# Fitting a nanobody to an arginine-rich surface

One arginine on a helix of our target, an HTH hxlR-type domain-containing protein, met two loops of the starting nanobody at once. Around it lay more arginines, a couple of glutamates and a hydrophobic loop.

Target: MTRSRAHDPNVCGVTAAIAVIDGKWKTGVLWLLESGPQRPGELRRKLPGLSEKVLTQALREMVEDGLVHREVHDVLPLKTVYSLTDFGRELSELLGPLSDWGHRRLERLAAS

Starting nanobody: EVQLVESGGGVVQPGGSLRLSCAASGFDVEYSDLYWYRQAAGIERELIASIDTFDIIIYVDSVKGRFTISRDNSENTMYLQMNSLRAEDTGLYYCAKRNMNVPGDDENPLNNYYWGQGTLVTVSS

Modelled complex:
């Protein structure tokens, strides 16, 4: 009796999910947007050390990945507001249990 | 430190063309929302063109089809190509960048922008 190999790990759903939150800042952006729509200046001020360039790059990628919706208000000068999509909110909710696991890991490291 | 320096203004006849430059330092033009404003005598500054971080470009109706905003990331410079100039285009032209570090930029963005000193465009009949 031969043990079947798993499907190709390059199509693993966990790997796909991790790829969309790569980098230092995207999880923080997801957390902040859970409380509602925010403007890019608000996001930057609430994430110390985050540059305008890095925030802009992260937001572009999150919009492209379908996690964040960019709304441009029809006023002059243009007002831009970012919010979670339904898909982005689903991901953000899954990060709660993952964060709990991560805190337990940090406790294990501190006990060493 | 953020600085913006406009150049390329001058005197031109109606129907003529000018190209304005906005040289930037202290930030990358690629990753910022950028604006051109103009101010005629006795009037508040008015937005005429913008380019955002997704390369979406907006013009006011009075310049649409005649003006073209662009940026050159390697030169860290924004441009305004102005064609088919009219007498009503006369004024002081400013480039501007949103200051994302100050609270309250949402309510009156003109108070919270970084501005250049302006370049004068005169369209004489």
């Amino acid at each position: 009796m031969t043990r079947s190999r798993a499907h190709d790990p390059n199509v693993c759903g966990v790997t796909a999910a991790i790829a969309v939150i790569d980098g230092k800042w995207k999880t923080g952006v997801l957390w902040l947007l859970e409380s509602g729509p925010q403007r890019p200046g608000e996001l930057r001020r609430k994430l110390p050390g985050l540059s305008e360039k890095v925030l802009t790059q992260a937001l572009r990628e999150m919009v492209e990945d379908g996690l964040v919706h960019r709304e441009v208000h029809d006023v002059l000068p243009l007002k831009t507001v970012y919010s979670l999509t339904d898909f982005g909110r689903e991901l953000s909710e899954l990060l709660g249990p993952l964060s709990d696991w991560g805190h337990r890991r940090l406790e294990r490291l501190a006990a060493s | 430190e953020v600085q913006l320096v406009e150049s390329g203004g001058g005197v031109v006849q109606p129907g003529g063309s000018l190209r304005l430059s906005c040289a930037a330092s202290g930030f990358d033009v690629e990753y910022s929302d950028l604006y051109w404003y103009r101010q005629a005598a006795g009037i508040e500054r008015e937005l005429i063109a913008s380019i955002d971080t997704f390369d979406i470009i907006i013009y006011v109706d009075s310049v649409k089809g005649r003006f073209t905003i662009s940026r050159d990331n390697s030169e860290n410079t924004m441009y305004l190509q102005m064609n088919s100039l009219r007498a009503e285009d006369t004024g002081l032209y400013y480039c501007a960048k949103r200051n994302m570090n100050v609270p309250g930029d949402d309510e009156n963005p003109l108070n919270n922008y970084y501005w250049g000193q302006g370049t004068l465009v005169t369209v004489s009949s």

That arginine was R60, with numbering sequential along each chain rather than by an antibody scheme. All structures and binding effects here are model predictions, and experiments might show otherwise. Each step mutated the best design so far, the incumbent, which stayed unless beaten.

## CDR3, CDR2 and the target's arginines

Step 1, N101→Y + Y113→W, was predicted to bind about as strongly as the start. Y101 kept the hydrogen bond to target R44 and added packing, while W113 settled against target P77. Binder Y35 also reached that proline as P109 left it, so gains and losses may have cancelled.

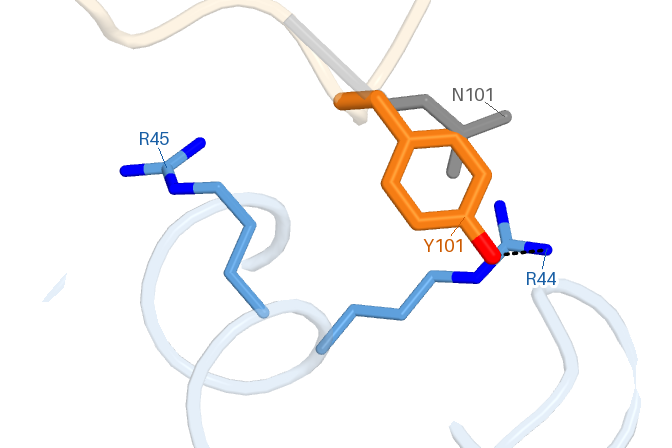
N101→Y beside target R44 and R45, with the old side chain gray, the new one orange and target residues blue. Only one of the repeated predictions is pictured each time, with dashes for its possible hydrogen bonds; the text goes by what most predictions agree on, which may be fewer bonds.

In step 2, T53→R + F54→R bound far worse than the incumbent in the model. T53 had rested on target T56, and F54 on R60, V63 and R70. The variant found no reliable pose, plausibly because two new positive charges faced target arginines.

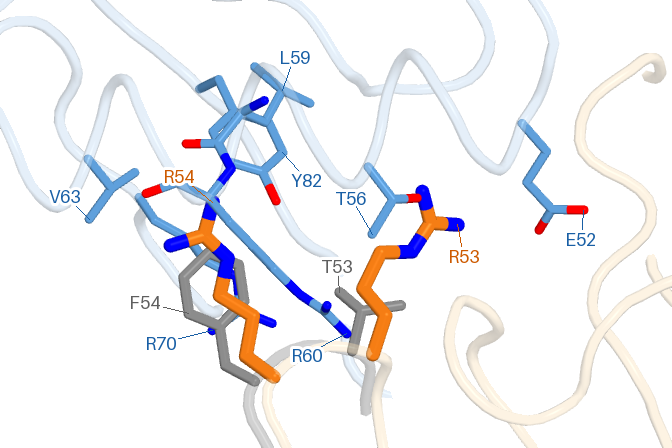
T53→R + F54→R laid onto the earlier pose, near target T56, R60, V63 and R70.

Incorporating S50→L + G104→Y in step 3 raised predicted affinity, and both were kept. L50 packed against target L78, which serine had only grazed, and Y104 lay against target R39, where glycine had made no lasting contact. The added packing apparently outweighed a lost hydrogen bond from binder R98 to the L78 backbone.

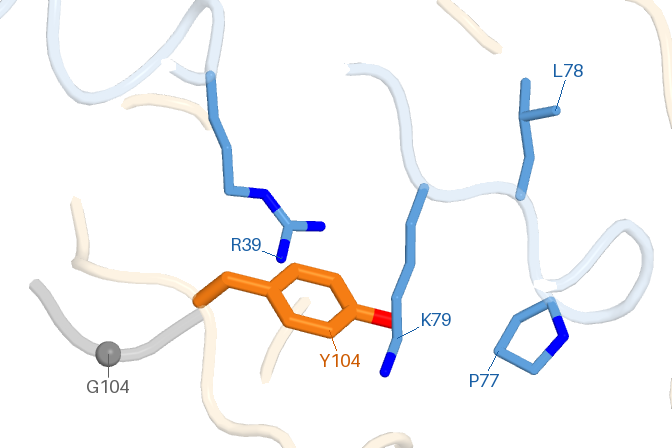
G104→Y with target R39, P77, L78 and K79.

The step 4 variant, I56→E + N101→D, was computed to bind more strongly and became the incumbent. D101 turned a hydrogen bond with target R44 into a salt bridge, while E56 gave up a glancing contact with target R70. Both added negative charge near a positive surface, so either could have helped.

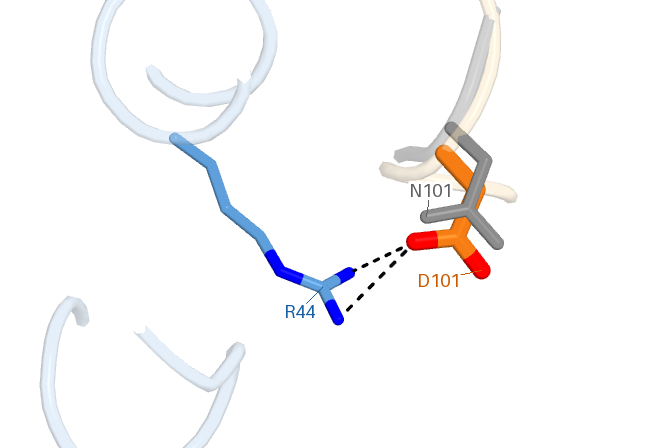
N101→D beside target R44.

## Along the target's helices

Against the incumbent, step 5's Y35→F + T53→Y bound about equally well in the model. Y53 added packing on target R60 and a hydrogen bond to Y82. However, F35 only brushed target L78, and binder E30 and Y31 lost helix contacts, perhaps the price of a larger neighbor.

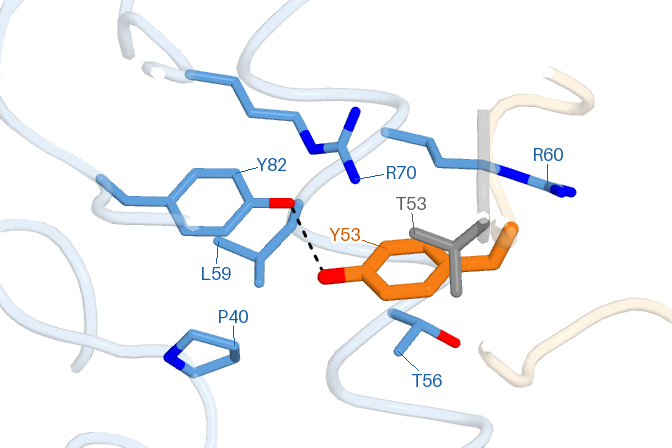
T53→Y among target T56, R60, R70 and Y82.

Introducing K97→R + M100→H in step 6 reduced predicted affinity. R97 preserved the salt bridge to target E52, but H100 hardly reached target P40, G41 and E52, where methionine had packed. A flexible chain may fit there better than a polar ring.

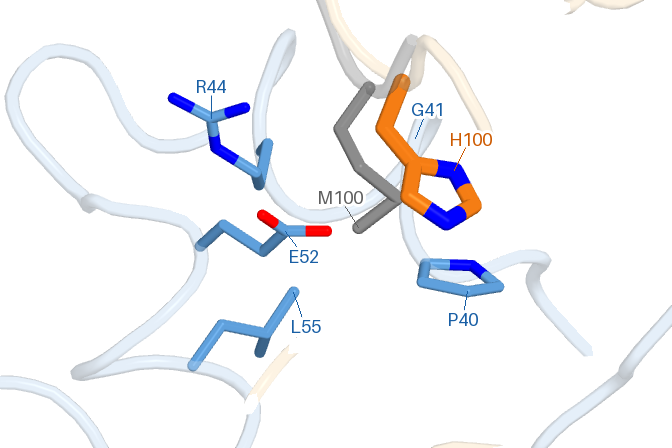
M100→H near target P40, G41 and E52.

Step 7, Y31→S + F54→W, was expected to bind less strongly than the incumbent. Y31 had stretched across target K53, T56, Q57 and R60, hydrogen-bonding to Q57. Serine kept only the K53 packing and a backbone hydrogen bond to T56. W54, although larger, gained no partners and lost target Y82.

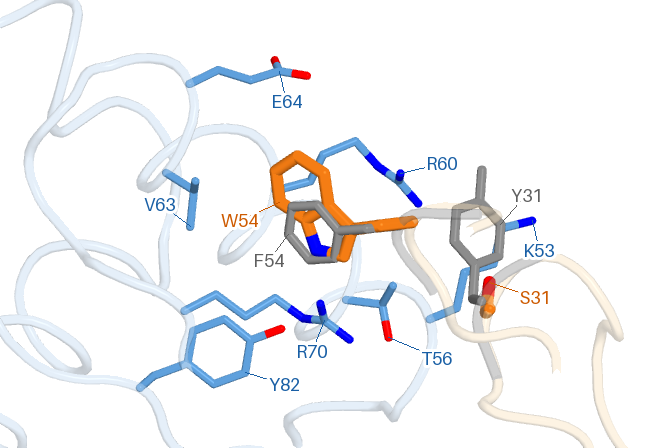
Y31→S + F54→W with target K53, T56, R60, V63 and R70.

In step 8, Y31→H + S32→T was modelled as binding far worse. T32 retained serine's hydrogen bond to target E52, but H31 lost the packing on target R60 and the hydrogen bond to Q57. Binder E30 also released R60. Histidine may have been too short to replace tyrosine.

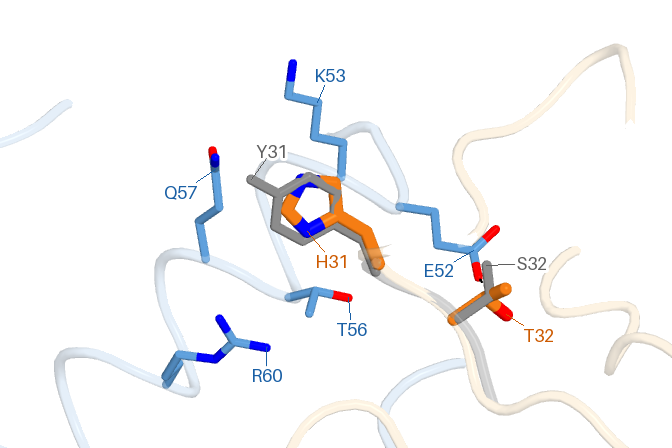
Y31→H + S32→T with target E52, K53, T56, Q57 and R60.

Adding Y31→Q + D52→E in step 9 sharply lowered predicted affinity and left no dependable pose. The pair removed the ring lying along the target helix and lengthened the acid paired with target R70. Their effects could not be separated.

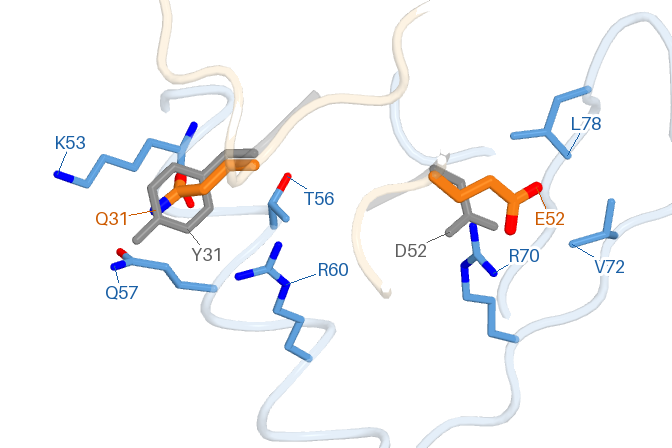
Y31→Q + D52→E laid onto the earlier pose, near target T56, Q57, R60 and R70.

## The hydrophobic loop and its surroundings

Step 10's D33→M + D52→E was predicted to bind less strongly than the incumbent. E52 on the binder kept the salt bridge to target R70. It joined M33 and I58 against target L78, while binder Y35 and P109 lost their hold on that loop, suggesting crowding.

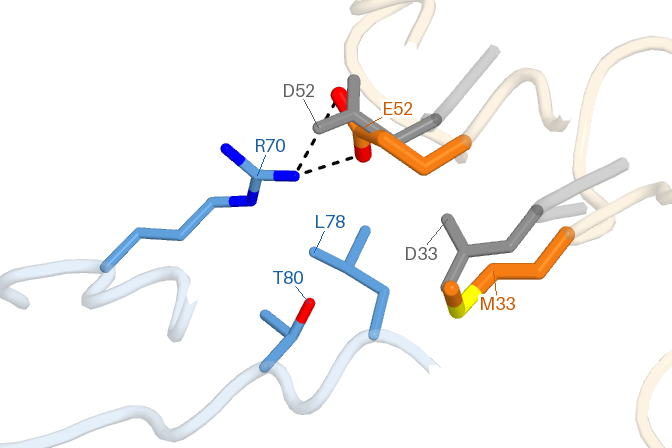
D33→M + D52→E near target R70, L78 and T80.

Y104→R + D106→P, in step 11, bound about as well as the incumbent in the model. Proline erased salt bridges to target R39 and K79, and R104 put a like charge near R39 while packing on P77. Binder M100 gained contacts with target R44 and R45, but the contacts did not readily explain the tie.

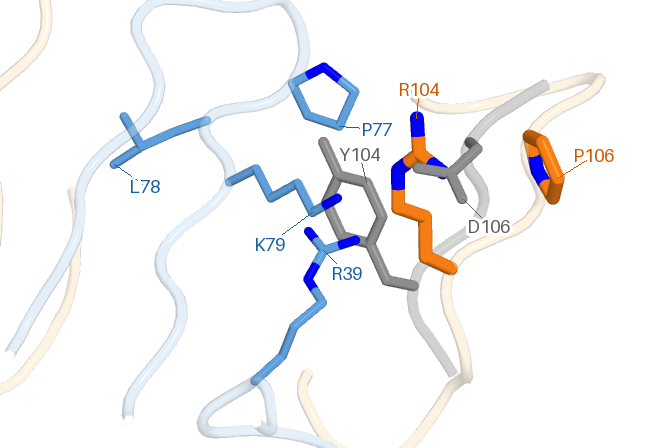
Y104→R + D106→P with target R39, P77 and K79.

Incorporating Y31→E + Y104→W in step 12 greatly reduced computed affinity. W104 extended its packing from target R39 to P77 and K79, but E31 stopped packing on target T56, Q57 and R60. Even among positive residues, an acid seemed a poor substitute for the ring.

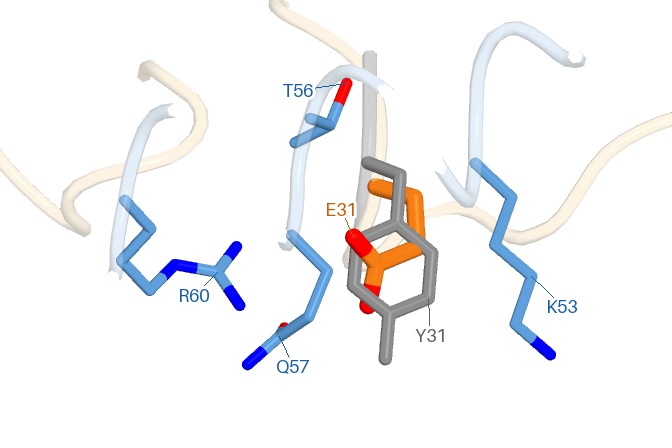
Y31→E with target K53, T56, Q57 and R60.

The step 13 variant, Y35→W + P109→V, was predicted to bind more strongly and became the incumbent. Where tyrosine had packed on target L78 alone, W35 covered P77 too and hydrogen-bonded to its backbone. An indole offers both a broad face and an NH donor, which probably suited this loop. V109 maintained the contact with P77, and binder Y104 gained packing and a hydrogen bond at target G41.

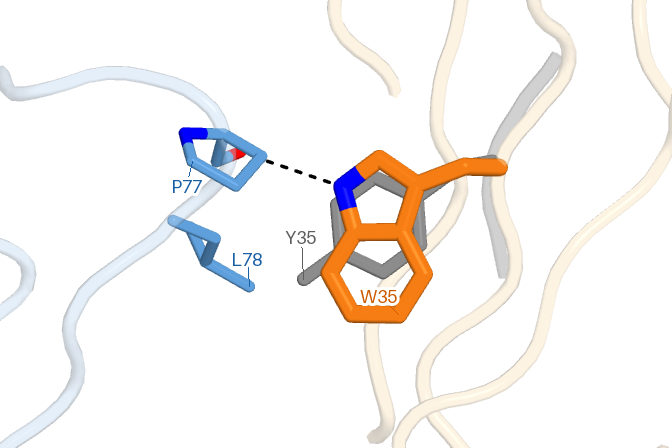
Y35→W beside target P77 and L78.

Step 14, S32→T + V109→A, roughly matched the incumbent in modelled binding. T32 still hydrogen-bonded to target E52, and A109 still rested on target P77. This tolerance for threonine pointed to H31 as the likelier problem in step 8.

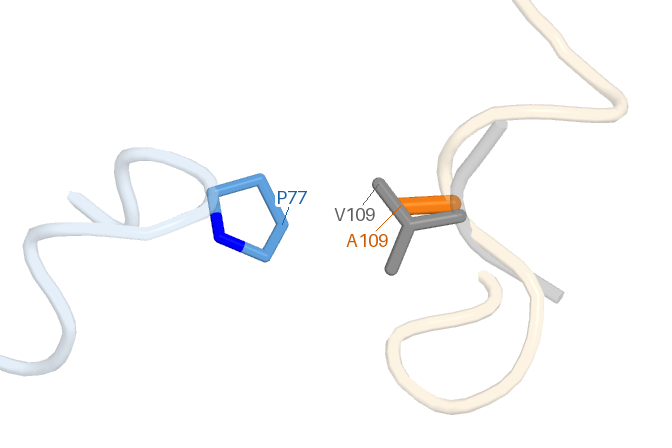
V109→A beside target P77.

## The binder's aromatic side chains

Introducing F54→D + M100→T in step 15 cut predicted affinity steeply, and no trustworthy pose emerged. Aspartate might have complemented target R60 and R70, but it lacked the ring that had covered them and V63. Threonine also lacked methionine's reach toward target P40 and E52, so packing probably suffered in both places.

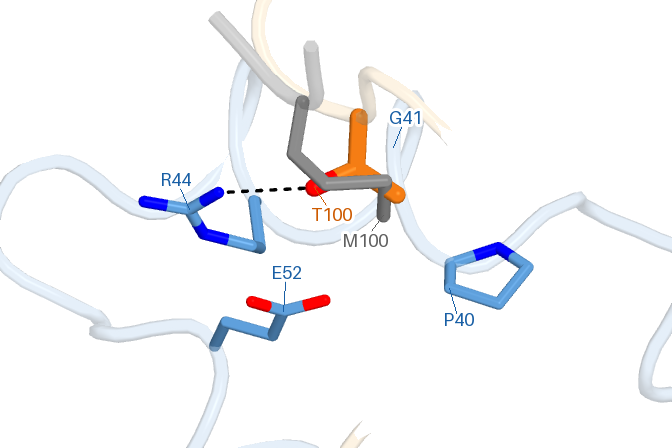
M100→T near target P40, G41, R44 and E52.

Step 16's F54→Y + Y104→F was computed to bind far less strongly than the incumbent. Y54 lost target V63, perhaps because its hydroxyl fitted poorly there, and binder E30 and Y31 let go of target R60. F104, lacking a hydroxyl, lost the hydrogen bond to the target's G41 backbone and shifted toward P77 and K79.

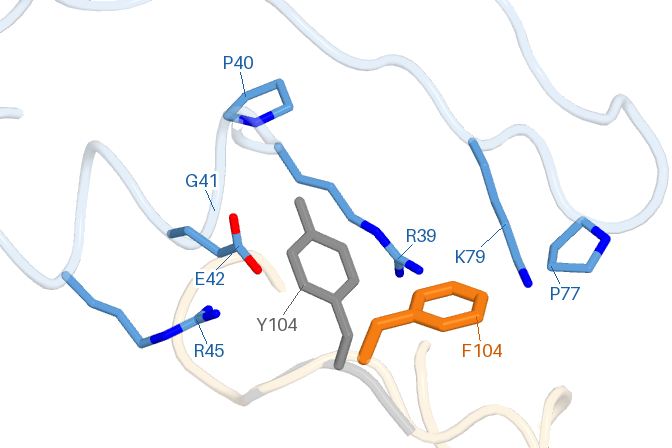
Y104→F with target R39, G41, E42, P77 and K79.

In step 17, W35→Y + Y104→G bound worse in the model. Restoring these starting residues removed hydrogen bonds to the target backbone at P77 and G41, along with packing at both sites. New salt bridges from binder D28 and E30 to target K53 and R60 apparently did not compensate.

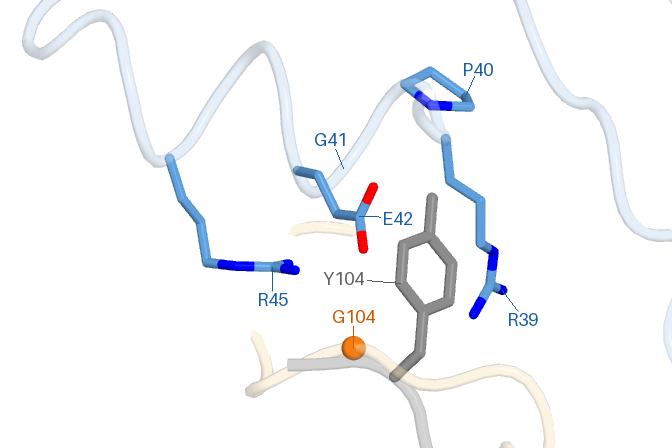
Y104→G with target R39, G41, E42 and R45.

Adding Y31→E + K97→A in step 18 severely reduced predicted affinity, and the variant could not be placed with confidence. It lacked both the ring along the helix and the lysine paired with target E52, and either loss may have mattered.

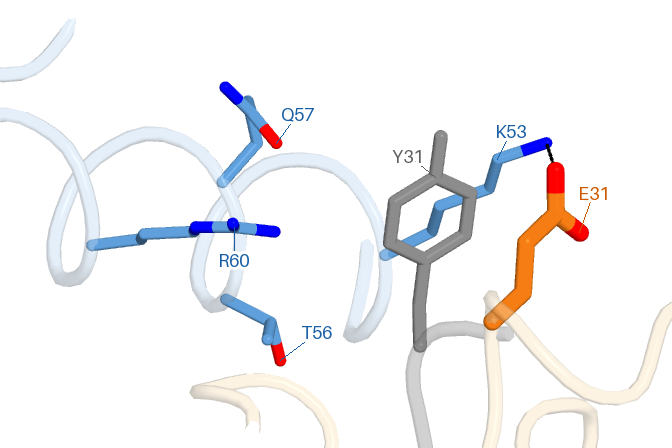
Y31→E near target K53, T56, Q57 and R60.

Step 19, Y31→Q + F54→Y, was expected to bind far more weakly than the incumbent. No convincing pose was found. Both original rings had packed against target R60, so changing them together plausibly disturbed that shared contact.

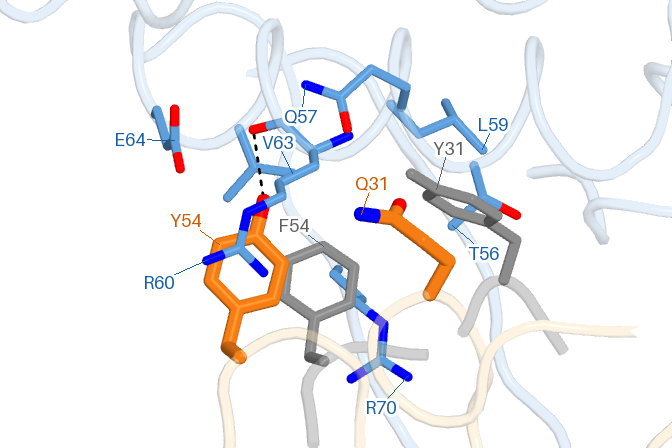
Y31→Q + F54→Y laid onto the earlier pose, near target T56, Q57, R60, V63 and R70.

## The whole interface

The best design came from step 13 and was predicted to bind far better than the start. It carried Y35→W + S50→L + I56→E + N101→D + G104→Y + P109→V.

Final nanobody: EVQLVESGGGVVQPGGSLRLSCAASGFDVEYSDLWWYRQAAGIERELIALIDTFDEIIYVDSVKGRFTISRDNSENTMYLQMNSLRAEDTGLYYCAKRNMDVPYDDENVLNNYYWGQGTLVTVSS

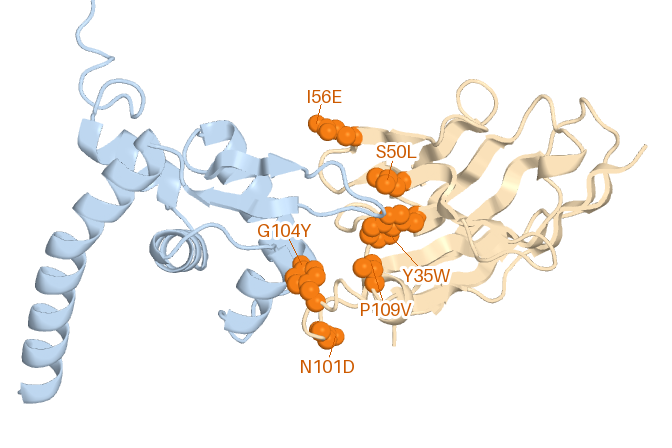
The final complex, with the target pale blue, the binder pale orange and side chains that differ from the start as orange spheres.

The predictions favored a binder with tyrosine at 31 and phenylalanine at 54, both against target R60. Every variant replacing either fared worse, although each carried a second mutation. They also favored tryptophan at 35 and leucine at 50 against the target's P77 and L78, with valine or alanine at 109 and a flexible methionine at 100 near target P40. Tyrosine at 104 appeared to suit target R39 and G41, though one variant without it held level.

Around that packing, the preferred design paired binder D52 with target R70, K97 with target E52 and D101 with target R44, while the salt bridges from binder D106 looked more dispensable. The predictions argued against shrinking the side chains at 31 and 100, lengthening the acid at 52, or trading the rings at 31 and 54 for charges, even negative ones on this positive surface.